# Editing a minibinder against an Aquimarina deaminase domain-containing protein

The target was a deaminase domain-containing protein from Aquimarina, possibly a single domain of it.

Target sequence: MQRVSTRSDIYEQSKIFPKERLKEFKKSFGKRNLASIKGNVGNKKYSGKIRRSGDEFEGNPIFDTYKVDKQGNIDVDGAWSREWDTEYVMLSEIAQSKGAVKGGVYPKVKGEIIISSELPYCVSCQGVIQDFSDMFPNLDVILIDGLR

Starting binder sequence: MSKEEFYRKLDELEALAREILEKMGGNVSEETRQMFRAFMRLALQAGDYSPEEMEELKALLKEFLRKAPNLTDEEIEKYIDKFVDIVQ

All structures and binding outcomes described here were computational predictions, and none was measured in an experiment.

Round 1. K3→F + R41→T + L60→G was predicted to weaken binding greatly. In the starting design, binder K3 lay against target Y11 and binder L60 against target K26, while binder R41 formed a salt bridge and a backbone hydrogen bond with target E118. The variant could not be placed reliably on the target, and no single edit could be blamed. The starting design remained the parent sequence.

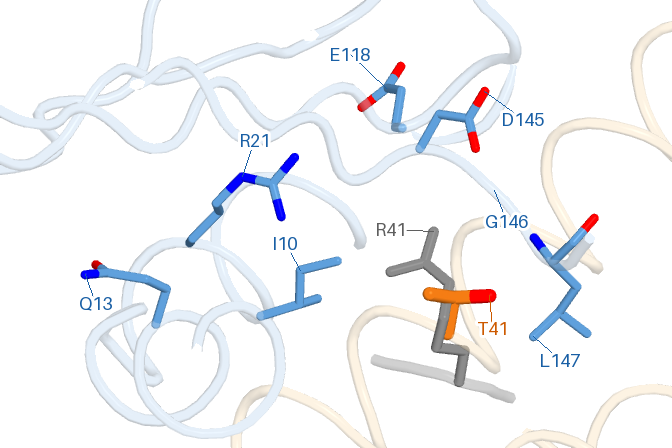
The R41→T edit, with the old side chain in gray, the new one in orange and target residues, including I10, R21, E118 and G146, in blue. Dashes in these pictures mark polar contacts in a single prediction; some don't hold up in repeat predictions, and the text doesn't count them.

Round 2. A38→E underperformed badly in silico and was dropped. The small alanine, on binder helix 2, had rested against target F25, and with glutamate there the binding mode became uncertain. A longer, charged side chain probably fitted poorly beside that aromatic ring, where it would have had to shed its surrounding water.

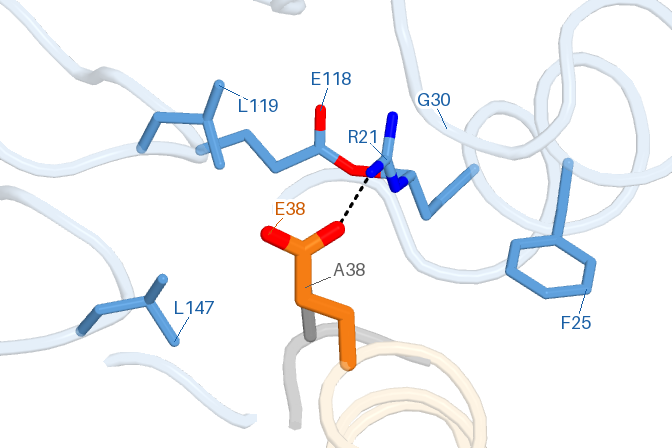
The A38→E edit with target R21, F25, E118 and L119.

Round 3. With M35→H, predicted affinity was lower, so the parent sequence stood. The methionine on binder helix 2 had touched G30 in a target loop, and the variant gave no dependable model of the complex. A flexible, nonpolar chain may have adapted to that loop better than a rigid, more polar ring.

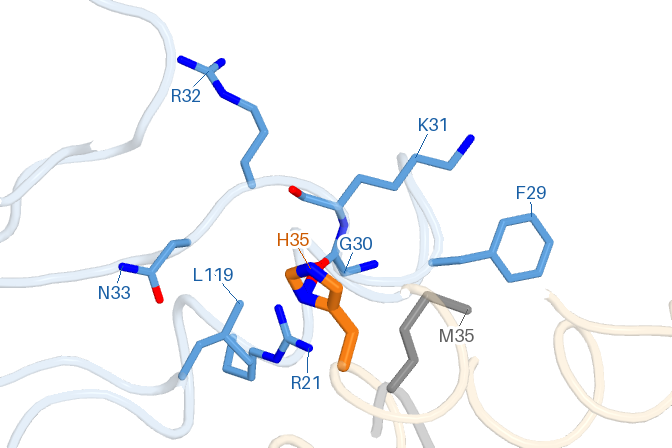
The M35→H edit with target F29, G30, K31 and L119.

Round 4. Y7→F + T32→L + L60→F was predicted to stabilize the complex and became the parent sequence. On binder helix 1, position 7 shifted from target Y11 to R7 and S8. Binder T32 had lacked a steady partner, but L32 reached target F29 from helix 2. On helix 3, binder F60 kept leucine's contact with target K26 and also met F29. Elsewhere, binder M35 gained target L119, while binder E56 lost its salt bridge to target K26. Covering the F29 ring with hydrophobic side chains was a plausible source of the gain, although this round alone could not separate the edits.

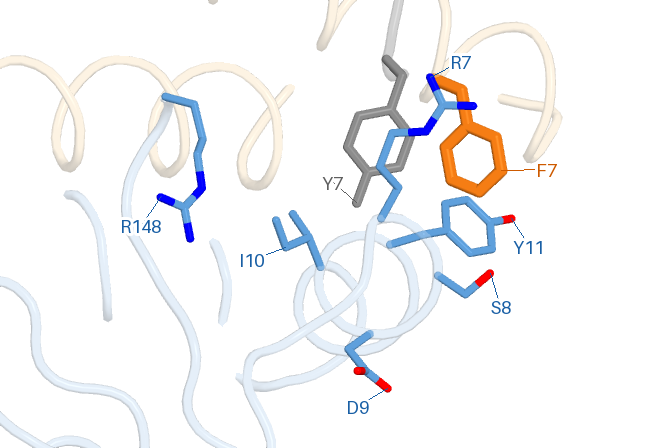
The Y7→F edit with target R7, S8, I10 and Y11.

Round 5. F6→Y + E14→R + L42→K was predicted to destabilize the complex severely and was discarded. Binder F6 had contacted target I10 and Y11, binder E14 had touched target L147, and binder L42 had nestled among target R21, F25 and E118. No trustworthy arrangement emerged for the variant. Putting lysine's charge beside a phenylalanine and an arginine may have been costly, but either of the other edits could also have contributed.

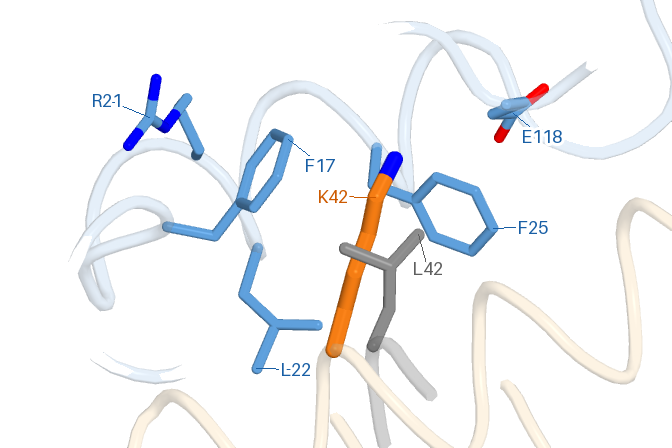
The L42→K edit with target R21, L22, F25 and E118.

Round 6. M40→Q gave a much lower predicted affinity and was not kept. The methionine on binder helix 2 had leaned on target L147, whereas glutamine found no lasting partner. The contacts of binder E14 with target L147 and binder L32 with target F29 also vanished. Because glutamine is close to methionine in size, the loss pointed to a need for nonpolar character.

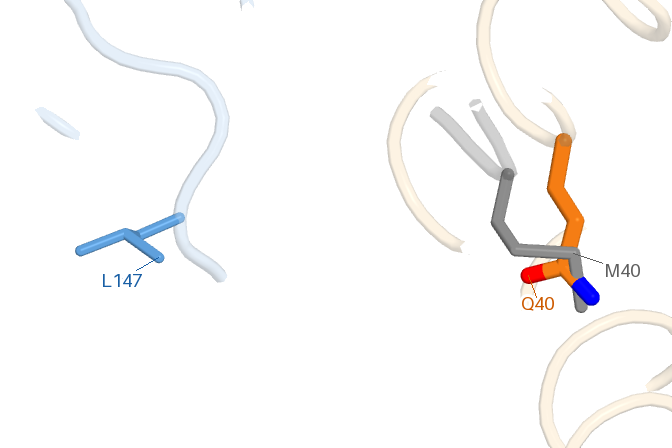
The M40→Q edit with target L147.

Round 7. E53→Y underperformed the parent sequence by a wide margin in silico and was set aside. The glutamate on binder helix 3 had formed a salt bridge with target K19, which a neutral tyrosine could not reproduce. That loss, or the ring's bulk, was a likely cause, though the variant's placement was too uncertain to show new contacts.

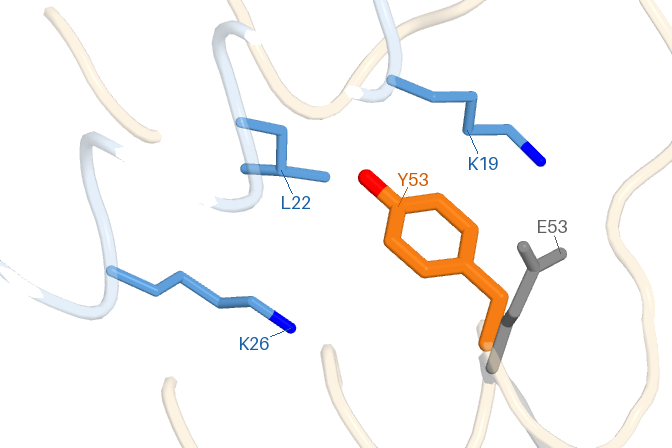
The E53→Y variant laid onto the earlier design's pose, with target K19, L22 and K26.

Round 8. F60→L, a return to the starting residue, was predicted to weaken binding sharply. Leucine still touched target K26 but no longer reached target F29, and binder L32 lost F29 as well. A restored salt bridge between binder E56 and target K26 did not compensate. This reversal isolated one edit from round 4 and showed that F60 mattered in this background, probably because its larger ring spanned both target residues. F60 stayed.

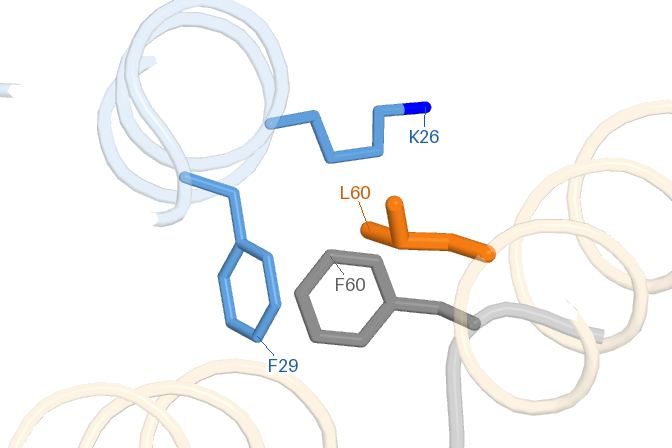
The F60→L edit with target K26 and F29.

Round 9. L57→D outperformed the parent sequence in silico and was carried forward. On binder helix 3, a hydrophobic contact with target L22 gave way to a salt bridge with target K26. Binder R41 also gained a hydrogen bond to the backbone of target E118, and binder Q45 gained one to target R21. Aspartate seemed to complement binder F60, pairing with the lysine's charged tip while the ring lay against the same residue.

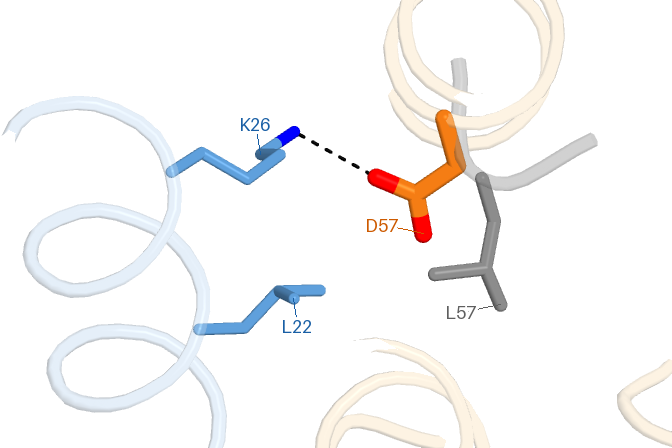
The L57→D edit with target L22 and K26.

Round 10. M35→D was predicted to destabilize the complex greatly and was rejected. Methionine had filled a largely nonpolar site made by target F25, F29, G30 and L119. Aspartate stayed against both rings and hydrogen-bonded to the G30 backbone, but lost L119. The new bond apparently did not repay the cost of placing a charge there. Together with the histidine result, this suggested that the site preferred a long hydrophobic side chain.

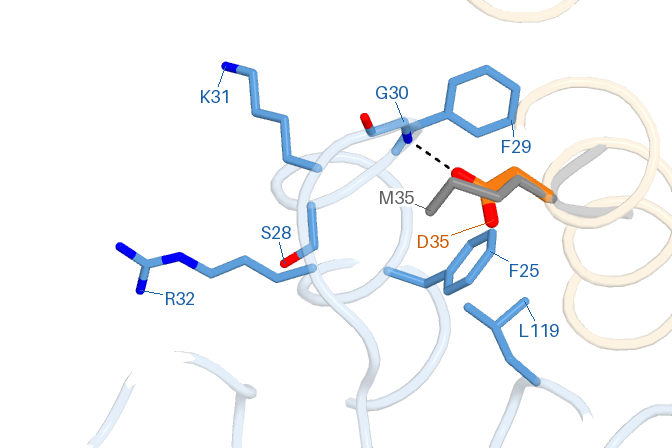
The M35→D edit with target F25, F29, G30 and L119.

Round 11. For K3→M + F7→E + E53→Y, predicted affinity was far lower, and the parent sequence was unchanged. Binder M3 kept target Y11 and added R7, but lacked lysine's hydrogen bond to target S8. Binder E7 kept target R7 while giving up phenylalanine's contact with target I10. Binder Y53 lost the salt bridge to target K19 and found no consistent replacement. E53→Y had already done badly alone in an earlier background, so the other edits could not be judged individually.

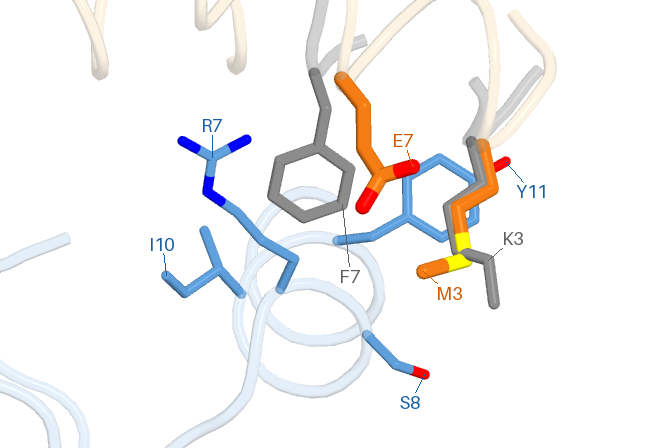
The K3→M and F7→E edits with target R7, S8, I10 and Y11.

Round 12. D48→N underperformed in silico and was left behind. This binder loop residue hydrogen-bonded to target K19 through its backbone both before and after the edit, so its own contacts did not explain the result. Removing a negative charge near the lysine may have mattered, as may shifts elsewhere, including the loss of the bond from binder R41 to the backbone of target E118.

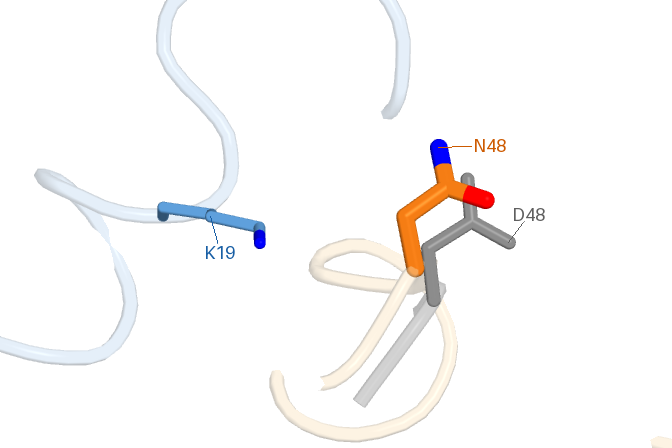
The D48→N edit with target K19.

Round 13. R41→Q was predicted to weaken binding by a large amount, so arginine was retained. From binder helix 2, it had hydrogen-bonded to the backbones of target E118 and G146, whereas glutamine only touched target I10. Binder Q45 also lost its hydrogen bond to target R21. Arginine's reach and its array of hydrogen bond donors probably suited those target loops in a way that a shorter, neutral amide could not match.

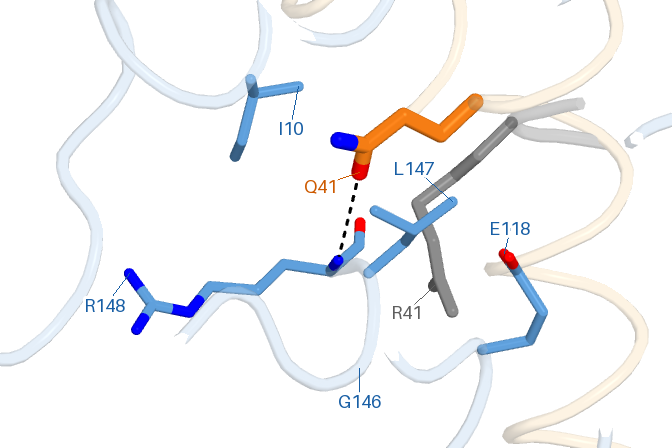
The R41→Q edit with target I10, E118 and G146.

Round 14. A38→I + R41→Y + F60→Y underperformed heavily in silico, and none of the edits was adopted. Binder I38 kept target F25 but exchanged E118 for L147. Binder Y41 lay against target I10 and L147 without arginine's backbone hydrogen bonds, and binder Y60 kept target K26 and F29. Binder L42 also lost contact with target E118. Removing R41 was a reasonable suspect after round 13, although extra bulk at position 38 or the hydroxyl at position 60 could have added to the loss.

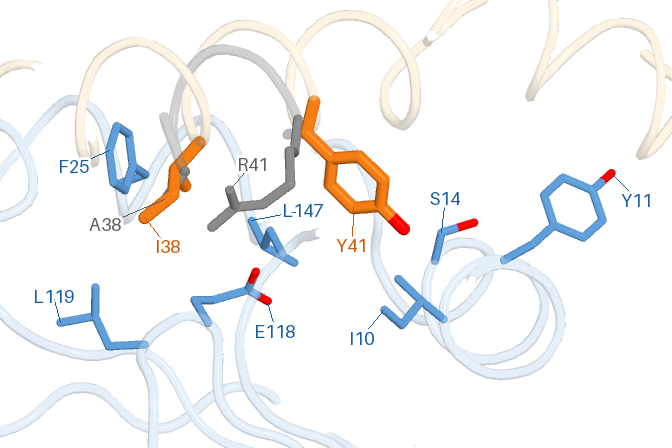
The R41→Y and A38→I edits with target I10, F25, E118 and L147.

Round 15. Q45→E was predicted to strengthen binding and entered the parent sequence. Glutamine on binder helix 2 had touched target S14 and hydrogen-bonded to target R21. Glutamate kept the S14 contact and formed salt bridges with target R21 and R148. Adding a negative charge with almost no change of shape probably suited this basic patch. The gain came even though binder R41 lost target G146 and sat close to the like charge of target R21.

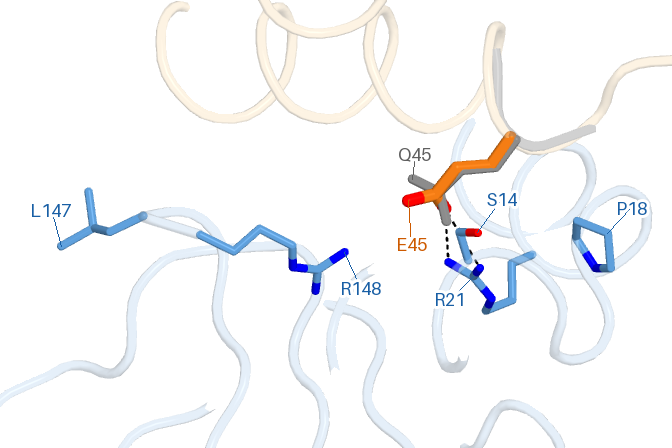
The Q45→E edit with target S14, R21 and R148.

Round 16. F39→T left predicted affinity about the same, and the parent sequence was kept. Phenylalanine on binder helix 2 had pressed against target L22 and K26, while threonine only grazed target L22, F25, K26 and F29. Binder E53 gained packing against target K19, and binder E45 lost its salt bridge to target R148. The contacts did not explain this tolerance, which showed that a large interface residue was not necessarily an essential one.

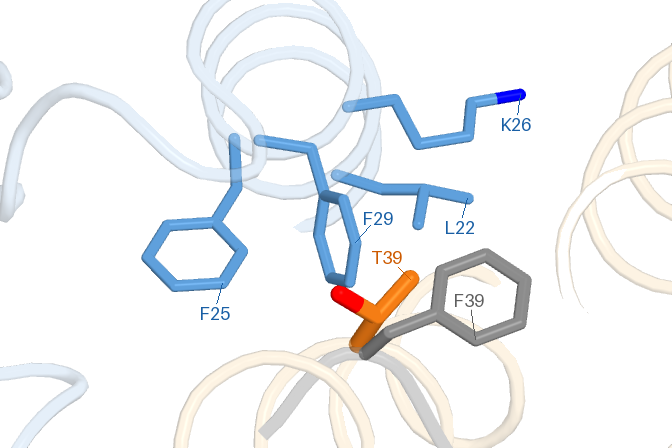
The F39→T edit with target L22, F25, K26 and F29.

The best design overall came from round 15. It carried Y7→F + T32→L + Q45→E + L57→D + L60→F, far outperformed the starting design in silico and had a confidently predicted interface.

Final binder sequence: MSKEEFFRKLDELEALAREILEKMGGNVSEELRQMFRAFMRLALEAGDYSPEEMEEDKAFLKEFLRKAPNLTDEEIEKYIDKFVDIVQ

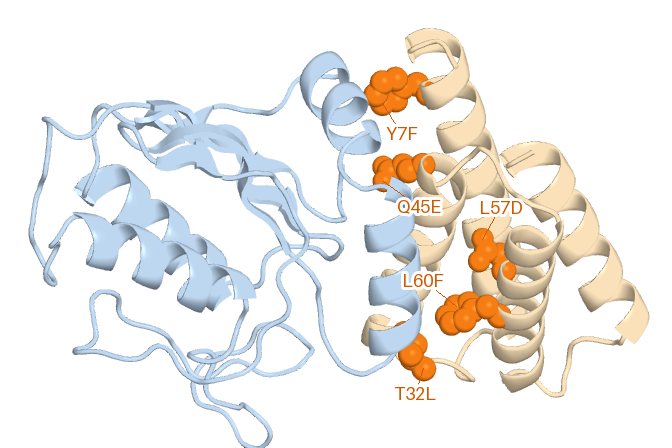
The whole final complex, with the target in pale blue, the binder in pale orange and the side chains that differ from the start as orange spheres.

The predictions favored a binder that covered target L22, F25 and F29 with nonpolar side chains. Single edits supported a flexible methionine at binder position 35, a small alanine at 38 and an aromatic ring at 60, along with methionine at 40, although that residue had no steady target contact in the final model. Binder L32 and L42 joined this surface, and binder K3, F6 and F7 lay along the target helix around Y11, but these were edited only in combinations.

Around that core, the predictions favored acidic binder residues facing the target's basic ones: E45 for target R21 and R148, E53 and perhaps D48 for target K19, and D57 for target K26. They also favored a long, positive arginine at binder position 41, reaching target E118, while binder position 39 accepted either phenylalanine or threonine. The changes to avoid, by these predictions, were polar or charged residues at binder positions 35, 38 and 40, a smaller side chain at 60, and removal of the charge at 41, 48 or 53.